# Side-chain variants of a minibinder against adenosine 5'-phosphosulfate reductase

The binder covers a surface of adenosine 5'-phosphosulfate reductase made of loops and helical segments, where aromatic side chains lie among charged residues and exposed backbone groups.

Target sequence: MAYDQTSATAPGLAARLDAELRDAHPSEILRTAHEHFGDKLALVSSFGAESAVLLHLASRVSPGLPVLFLDTGMLFGQTLDYRKNIAAQFGLTDVRDLRPAFADLATQDPNSDLWRTSVDGCCHIRKVLPLDRALGGFDAWITGRKRFHGGDRLSLPVVEEADGKIKFNPLANWSKAELDAYVAEHDLPAHPLVAQGYASVGCWPCTQPSDDGRSGRWAGQEKTECGIHVARAPGVAPNVGGDI

Starting binder, a 75-residue helical miniprotein: MSKKEIEEMLDILDDIDYVLMRELQKVHMRKRRNRDNGDDDSDDELQKRLSSQLKIIHSLIYIVSQMAFILLKMQ

This is the structural model for those sequences.
Amino acid sequence: MAYDQTSATAPGLAARLDAELRDAHPSEILRTAHEHFGDKLALVSSFGAESAVLLHLASRVSPGLPVLFLDTGMLFGQTLDYRKNIAAQFGLTDVRDLRPAFADLATQDPNSDLWRTSVDGCCHIRKVLPLDRALGGFDAWITGRKRFHGGDRLSLPVVEEADGKIKFNPLANWSKAELDAYVAEHDLPAHPLVAQGYASVGCWPCTQPSDDGRSGRWAGQEKTECGIHVARAPGVAPNVGGDI
Amino acid sequence: MSKKEIEEMLDILDDIDYVLMRELQKVHMRKRRNRDNGDDDSDDELQKRLSSQLKIIHSLIYIVSQMAFILLKMQ
């Protein structure tokens, strides 16, 4: 059998990085991502109930890392305050607010009530499209997805390729206990709505208190993801909750 | 009108959008709470008014943003 390493059968960059990093600490994963991609790397965050750990880890590796925050226009005021407080406290110097395009709002959600008839359409114009536009300037991005969220995330790699870009999931291997220990060790501030019973925090029309993680998001709907991780196939039924 | 004046106008409209969205959030939370008690029809009119005001603000922001593009092109 001939072995060919020139191009078509060689492992891609995502596969090589995943093999290298699969057992690495999140800080090492973030450092490697920074070394490989420099200013072509961004972190995507919801600044929600579980977001502080990744943001803090990233701030210690690269405080100048672009952090892309999806400001849908429908977030809780407490989330907007939290985003400001976290950025200042952690020393994050490049947090970018991604807003829906005004044309999309004026033509497709003029009354800010699209969520009543099409939650997927609402998430598309307020989350998916703004993120796609912003990621056009980047070759790689960092997400807060974790295997302990279950579902399709049970097989979540540390590094993957999607839509021509590299995705890093530095917390893929961390348990809830490891996350909680990090929060306690560094005395990270909680999202203000957690004390009010919100286990997961998103847009106010689609978020309510819940004890069981993501069941408070899109209550009464079949939706468990906002669609920003669905490659190419809109309408693929998401079956995994978790952070952005 | 200068580029600076247009940017100030967009900032004001964005502030108004923020206020209206916060009021809509309050109405939504109140309606959700009151649904368990079966008496919430007074907020329906307020919700409709806020939604109509948001529509106007979104259209104004879009129009003013297009004005900024046109004025930059004319320089």
């Amino acid at each position: 059998m001939a072995y060919d390493q020139t191009s078509a059968t060689a492992p891609g960059l995502a596969a090589r990085l995943d093999a290298e990093l699969r057992d690495a600490h999140p800080s090492e994963i973030l450092r490697t991502a920074h070394e490989h991609f420099g200013d072509k790397l961004a972190l995507v965050s919801s600044f929600g109930a579980e977001s502080a750990v990744l943001l803090h880890l990233a701030s210690r590796v690269s405080p100048g890392l672009p952090v892309l925050f999806l400001d849908t226009g429908m977030l809780f005021g407490q989330t907007l305050d939290y985003r400001k407080n976290i950025a200042a406290q952690f020393g994050l110097t490049d947090v970018r607010d991604l807003r829906p395009a005004f044309a999309d709002l004026a033509t497709q959600d003029p009354n800010s009530d699209l969520w009543r008839t099409s939650v997927d359409g609402c998430c598309h114009i307020r989350k998916v499209l703004p993120l796609d536009r912003a990621l056009g300037g980047f070759d790689a991005w960092i997400t807060g997805r974790k295997r302990f969220h279950g579902g399709d995330r049970l097989s979540l790699p540390v590094v993957e390729e999607a839509d021509g870009k590299i995705k890093f999931n530095p917390l893929a291997n961390w348990s809830k206990a490891e996350l909680d220990a990090y929060v306690a060790e560094h005395d990270l501030p909680a999202h203000p709505l957690v004390a009010q019973g919100y286990a997961s925090v998103g847009c106010w029309p689609c978020t309510q208190p819940s004890d069981d993680g993501r069941s408070g998001r899109w209550a009464g709907q079949e939706k468990t993801e906002c669609g920003i991780h669905v490659a190419r196939a809109p309408g693929v039924a998401p079956n995994v909750g978790g952070d952005i | 009108m200068s580029k600076k004046e247009i940017e100030e106008m967009l900032d004001i409209l964005d502030d108004i959008d923020y206020v209206l969205m916060r009021e809509l959030q309050k109405v939504h939370m109140r309606k959700r709470r009151n649904r368990d008690n079966g008496d919430d029809d007074s907020d329906d009119e307020l919700q409709k008014r806020l939604s109509s005001q948001l529509k106007i603000i979104h259209s104004l922001i879009y129009i003013v943003s297009q004005m900024a593009f046109i004025l930059l092109k004319m320089q």

All structures and effects described here are computed predictions, unverified by measurement.

Initially, the binder's first helix runs from Asp14 and Asp17, both paired with target Arg99, to Gln25, His28 and Met29 around target Trp204. The second helix meets the target between Phe102 and Asn111. Each round mutates the parent, the best design so far, and is compared with it.

## The first helix and the contacts near target Asn111

Round 1. If M21Y+R22L is made in the starting binder, predicted binding drops sharply. In the parent's first helix, Met21 rests against target Met74 and Ser112, and Arg22 against target Gly77. The variant cannot be placed reliably, so its contacts are unknown. A rigid ring may fit poorly in place of methionine, or leucine may lack arginine's reach, but the two effects are not separable.

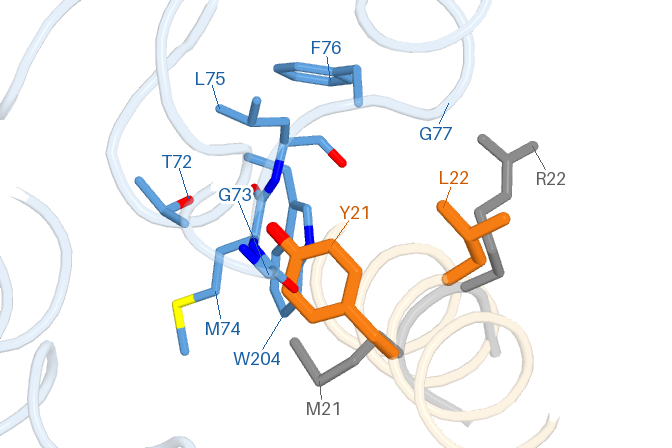
M21Y+R22L laid onto the parent's pose near target Met74, Phe76 and Gly77, with old side chains gray, new ones orange and target residues blue. Dashes in these pictures mark polar contacts in a single prediction; only those that persist from model to model count as bonds in the text.

Round 2. What R22V+S52D does is reduce predicted binding. It replaces binder Arg22, beside target Gly77, and second-helix Ser52, which only grazes target Asn111. No dependable binding mode emerges. Both mutations of Arg22 introduce a shorter, nonpolar side chain, suggesting a preference for a long polar one, although neither is tested alone.

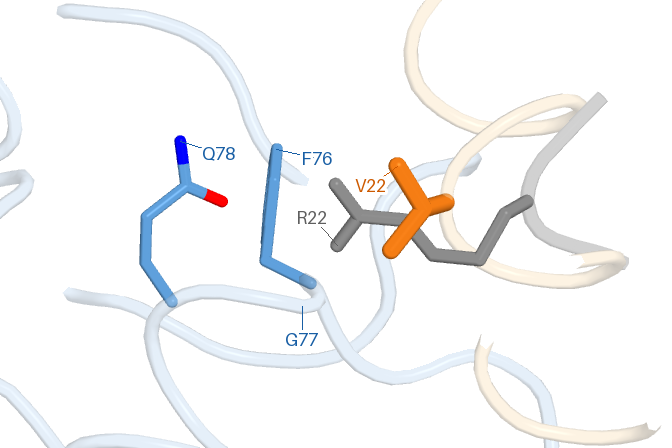
R22V beside target Phe76, Gly77 and Gln78.

Round 3. Once D14Y+S51K is introduced, the design is expected to bind more weakly. In the parent, Asp14 forms a salt bridge with target Arg99, and the Ser51 backbone hydrogen-bonds to target Asn111. The variant's placement is uncertain. Tyrosine cannot keep the salt bridge, and lysine adds positive charge near target Arg116; either could contribute.

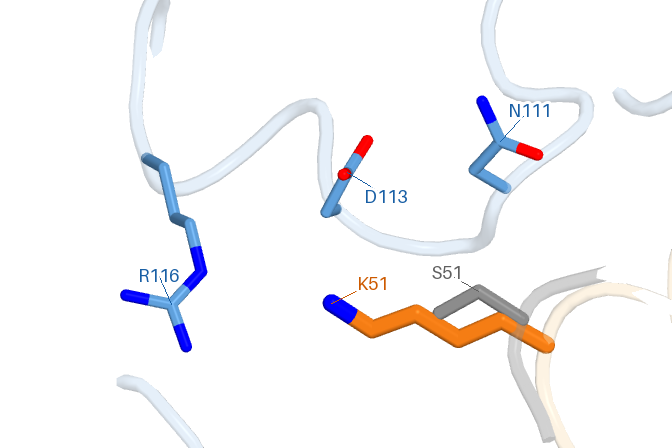
S51K with target Asn111, Asp113 and Arg116.

## The aromatic patch at target Phe76 and Trp204

Round 4. For D17H+Q25E, the predicted effect is strongly favorable for binding, and this variant becomes the parent. Binder residue 17 trades its salt bridge with target Arg99 for contact with target Phe102, which binder His58 now also touches. Binder Glu25 lies against target Phe76 and Trp204, as glutamine does, and adds a hydrogen bond to the backbone of target Gly77. Both better coverage of the phenyl ring and the new polar contact are plausible causes.

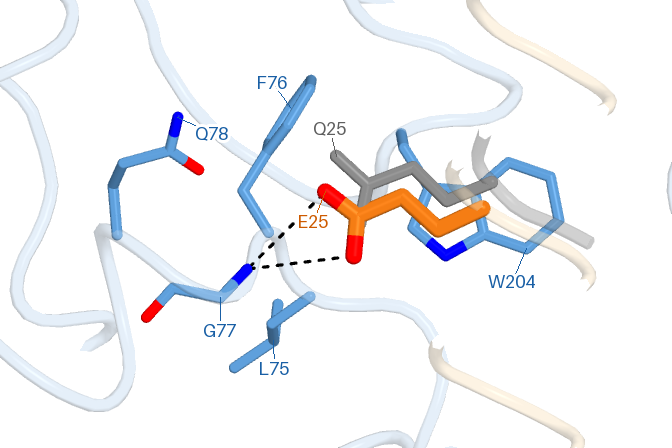
Q25E among target Phe76, Gly77 and Trp204.

Round 5. Assuming the binder acquires E25R+R32T, the complex is predicted to be far less stable. Besides replacing Glu25, the pair shortens binder Arg32, which hydrogen-bonds to the backbone of target Thr207 and leans on target Gln208. Threonine probably cannot span that distance, but the variant has no trustworthy pose in which to check.

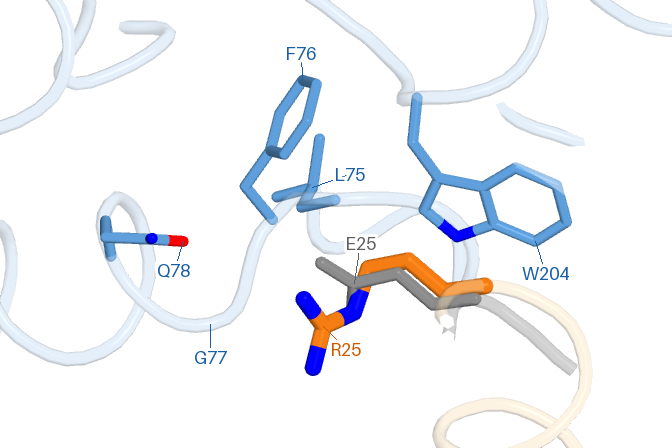
E25R, from E25R+R32T, near target Phe76, Gly77 and Trp204.

Round 6. If E25R is made alone, computed binding falls steeply. The binder again finds no well-defined position, even with Arg32 intact, so this mutation suffices for a large loss. Glutamate can accept a hydrogen bond from the backbone of target Gly77, whereas arginine is longer, positive and a donor. Its size or charge probably suits this site poorly.

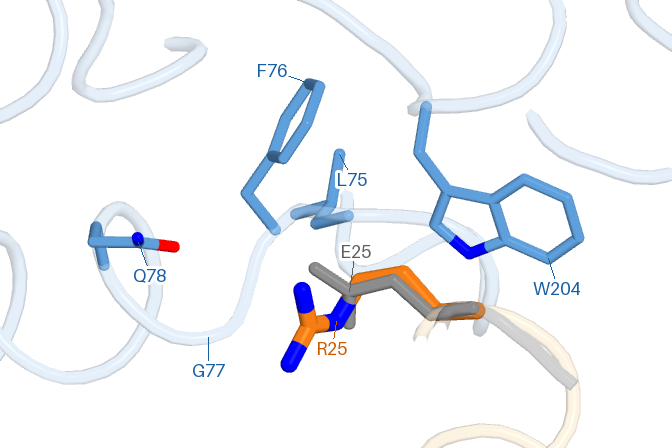
E25R beside target Leu75 to Gln78 and Trp204.

Round 7. What E25R+S51A does is greatly reduce predicted binding. In the parent, Ser51 touches and hydrogen-bonds to target Asn111, and alanine removes its hydroxyl. The new contacts cannot be assigned with confidence. Because E25R is so damaging alone, the result says little about Ala51, except that it provides no rescue.

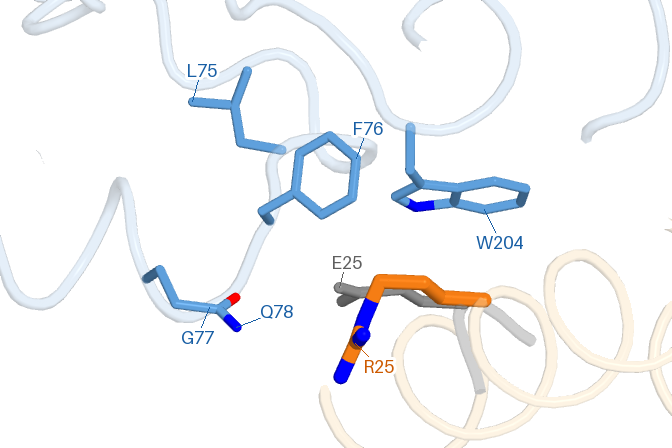
E25R, from E25R+S51A, with target Phe76, Gln78 and Trp204.

Round 8. Once H28Q is introduced, the modelled binder becomes much weaker. Binder His28, a helical turn beyond Glu25, lies against target Trp115 and Trp204, whereas glutamine reaches only Trp204. Glutamine retains hydrogen-bonding groups but has no ring, which suggests that a flat aromatic surface is what matters here.

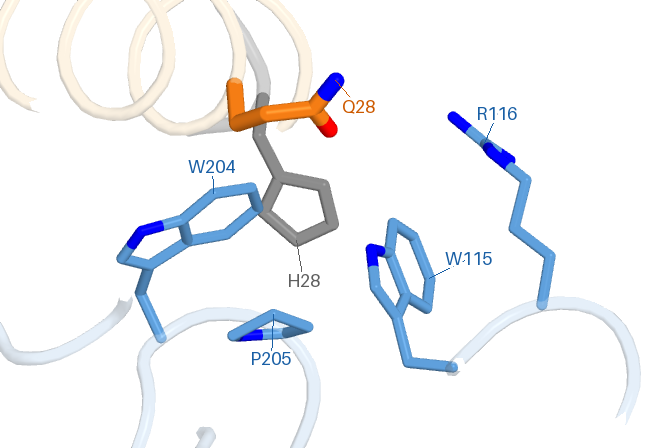
H28Q near target Trp115, Trp204 and Pro205.

Round 9. For E25Q+S52A, the computed effect is strongly unfavorable for binding. Binder Gln25 retains the contacts with target Phe76 and Trp204, and even the hydrogen bond to Gly77. Binder residue 52 loses its marginal contact with target Asn111, and binder His58 leaves target Phe102. These modest changes do not readily explain so large a loss, and neither mutation can be singled out.

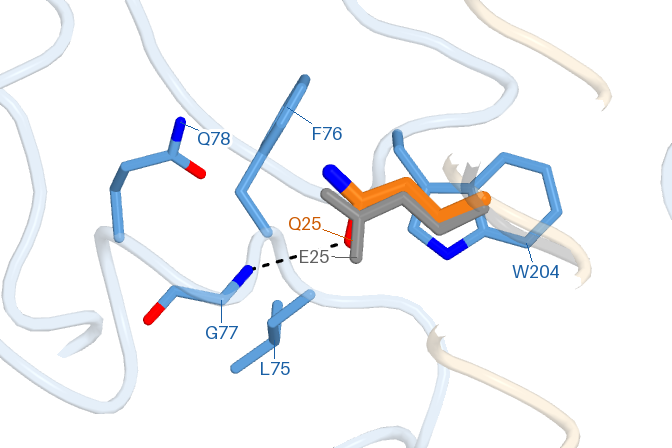
E25Q with target Phe76, Gly77 and Trp204.

Round 10. Assuming the binder acquires E25V, the complex is expected to be about as stable as before, and the parent is retained. Valine keeps target Trp204 and gains Met74, but gives up Phe76 and the Gly77 hydrogen bond. The binder shifts: its His17 reaches target Leu105 and its Tyr18 hydrogen-bonds to target Asp71, while its Met21 leaves target Met74 and Ser112 and its Leu24 leaves target Trp204. Gains and losses appear to cancel, so a negative charge at binder position 25 is not essential.

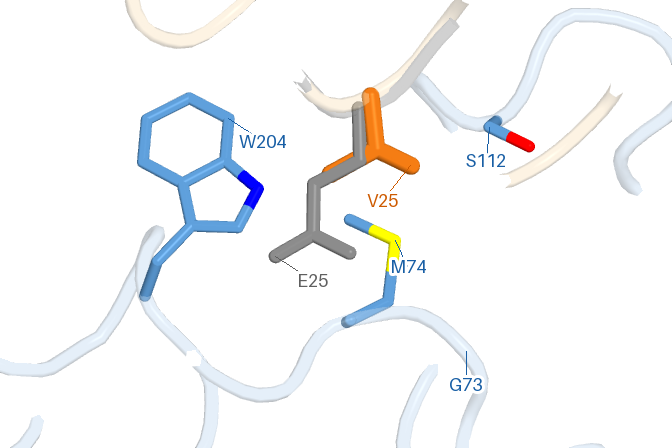
E25V near target Met74 and Trp204, with the earlier binder laid onto the variant's pose.

## Target Phe102 and the second helix

Round 11. If D14E+F69V is made, predicted binding goes up, and both mutations are carried forward. Binder residue 14 keeps its charge but lengthens by one methylene, exchanging the salt bridge with target Arg99 for contact with target Phe102. Neither phenylalanine nor valine at binder position 69 touches the target consistently in this pose. The new ring contact may help, although an indirect effect of Val69 remains possible.

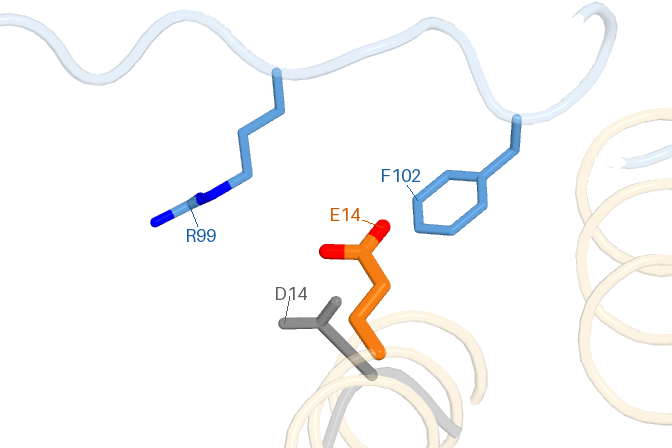
D14E with target Arg99 and Phe102.

Round 12. What L54E does is boost predicted binding greatly, making this variant the parent. Binder Leu54 only brushes target Pro110 and Ser112, and Glu54 has similarly slight contact with target Arg116. The binder as a whole moves, however. Its Leu13 meets target Phe102, and its Tyr18 settles against target Asp71 with a hydrogen bond. Meanwhile, binder His28 leaves target Trp115, and binder Gln47 and Ser51 lose hydrogen bonds to target Arg116 and the Asn111 backbone, respectively. Attraction between glutamate and arginine may encourage the new arrangement, but the direct contact seems too slight to explain the gain.

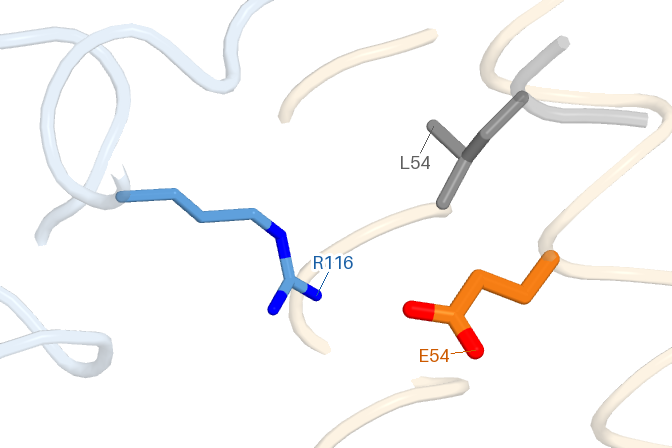
L54E and target Arg116, with the earlier binder laid onto the variant's pose.

Round 13. Once Q66Y is introduced, the design is predicted to bind about as tightly as before, and the parent stands. Binder Gln66 skims target Pro110, while tyrosine makes no lasting contact. The position seems too peripheral for a larger ring to add useful surface.

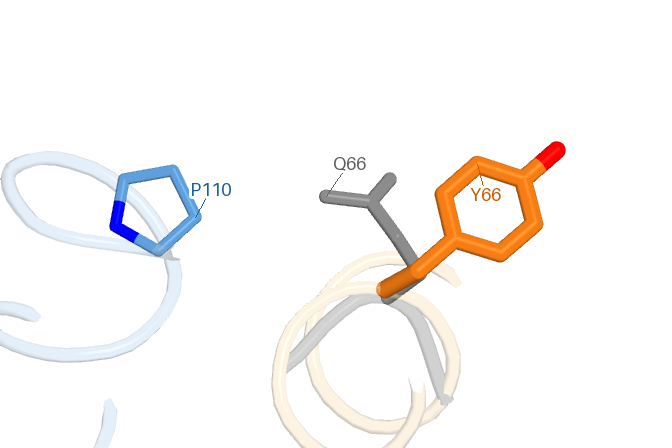
Q66Y near target Pro110.

## The loops around target Met74 and Ser112

Round 14. For E25V+H28W, the modelled effect is roughly neutral for binding, and the pair is not kept. Binder Val25 touches target Met74 in place of Phe76, Gly77 and Trp204. Where binder His28 meets only target Trp204, the broader tryptophan also covers Met74, Trp115 and Pro205. Binder Tyr18 gains target Gly73, and binder Arg32 gains target Trp204 as binder Leu24 loses it. The added aromatic contact may simply balance what is given up nearby.

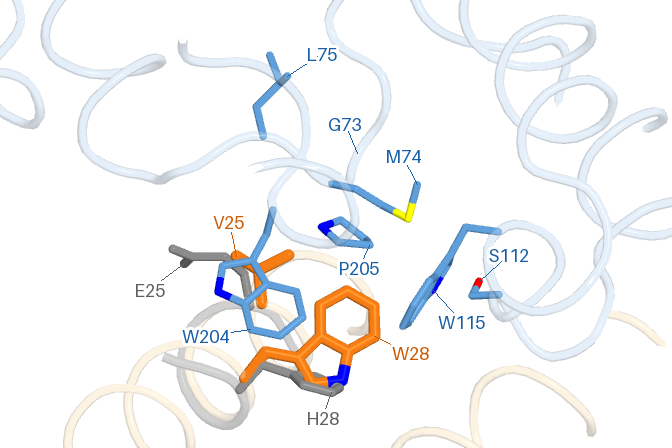
E25V+H28W among target Met74, Trp115, Trp204 and Pro205.

Round 15. Assuming the binder acquires Y18W+M21N, the complex is predicted to be about equally stable, leaving the parent unchanged. Binder Trp18 loses tyrosine's hydrogen bond to target Asp71, but still touches Asp71 and Arg99 and extends to Gly73 and Pro100. Binder Asn21 replaces methionine's contacts with target Gly73, Met74 and Ser112 by a hydrogen bond to Ser112. The two sites exchange packing and hydrogen bonding in opposite directions, perhaps offsetting each other.

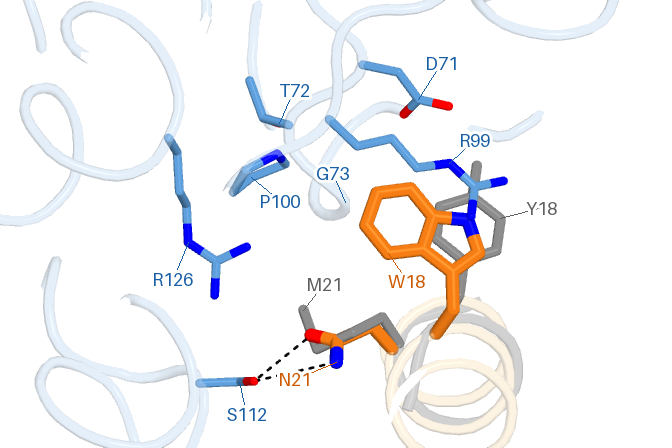
Y18W+M21N with target Asp71, Gly73, Arg99, Pro100 and Ser112.

Round 16. If L13Y+S65L is made, computed binding goes down, and neither mutation is retained. Binder residue 13 stays against target Phe102. Binder Leu65 keeps target Ala106 and Pro110 and adds Phe102 and Leu105, but lacks serine's hydrogen bond to the Pro110 backbone. Binder His17 gains a hydrogen bond to target Ser112. The lost backbone bond, or crowding by two larger side chains, may outweigh these additions.

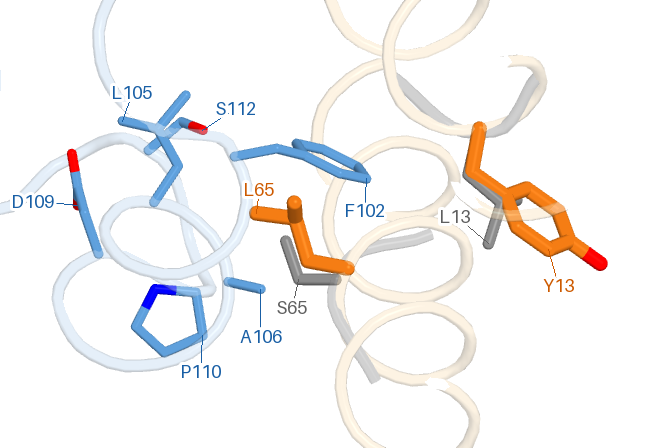
L13Y+S65L near target Phe102, Leu105, Ala106 and Pro110.

## The whole interface

The best design is the round 12 variant, D14E+D17H+Q25E+L54E+F69V. Its interface is confidently modelled, and its predicted binding is far better than that of the start.

Final sequence: MSKKEIEEMLDILEDIHYVLMRELEKVHMRKRRNRDNGDDDSDDELQKRLSSQEKIIHSLIYIVSQMAVILLKMQ

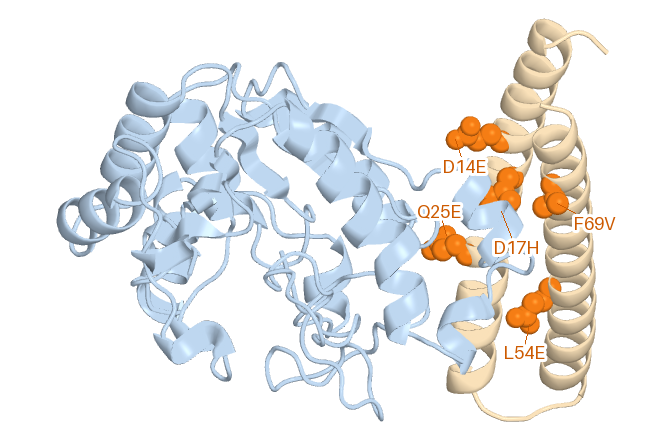
The whole final complex, with the target pale blue, the binder pale orange and side chains that differ from the start as orange spheres.

The predictions favor a binder that covers two aromatic sites. Binder Leu13, Glu14, His17 and Ala68 surround target Phe102, and the initial salt bridges to target Arg99 appear dispensable. Binder Leu24, Glu25, His28 and Met29 cover the patch at target Phe76 and Trp204. Position 25 is best served by glutamate or valine, and position 28 by a ring: histidine or, alongside Val25, tryptophan.

Between these sites, binder Tyr18 and Met21 engage the target's loops, with tryptophan and asparagine as a comparable pair. The favored design also keeps long arginines at 22 and 32 and a small serine at 65, all hydrogen-bonded to target backbone. It prefers glutamate to leucine at 54, near target Arg116, and in this pose its Val69 rests on target Ala106 and Thr107.

The predictions argue most clearly against arginine at binder position 25 and glutamine at 28. On the weaker evidence of paired mutations, they also disfavor glutamine at 25, shorter nonpolar residues at 22, tyrosine at 14 or 21, and added bulk at 13 and 65.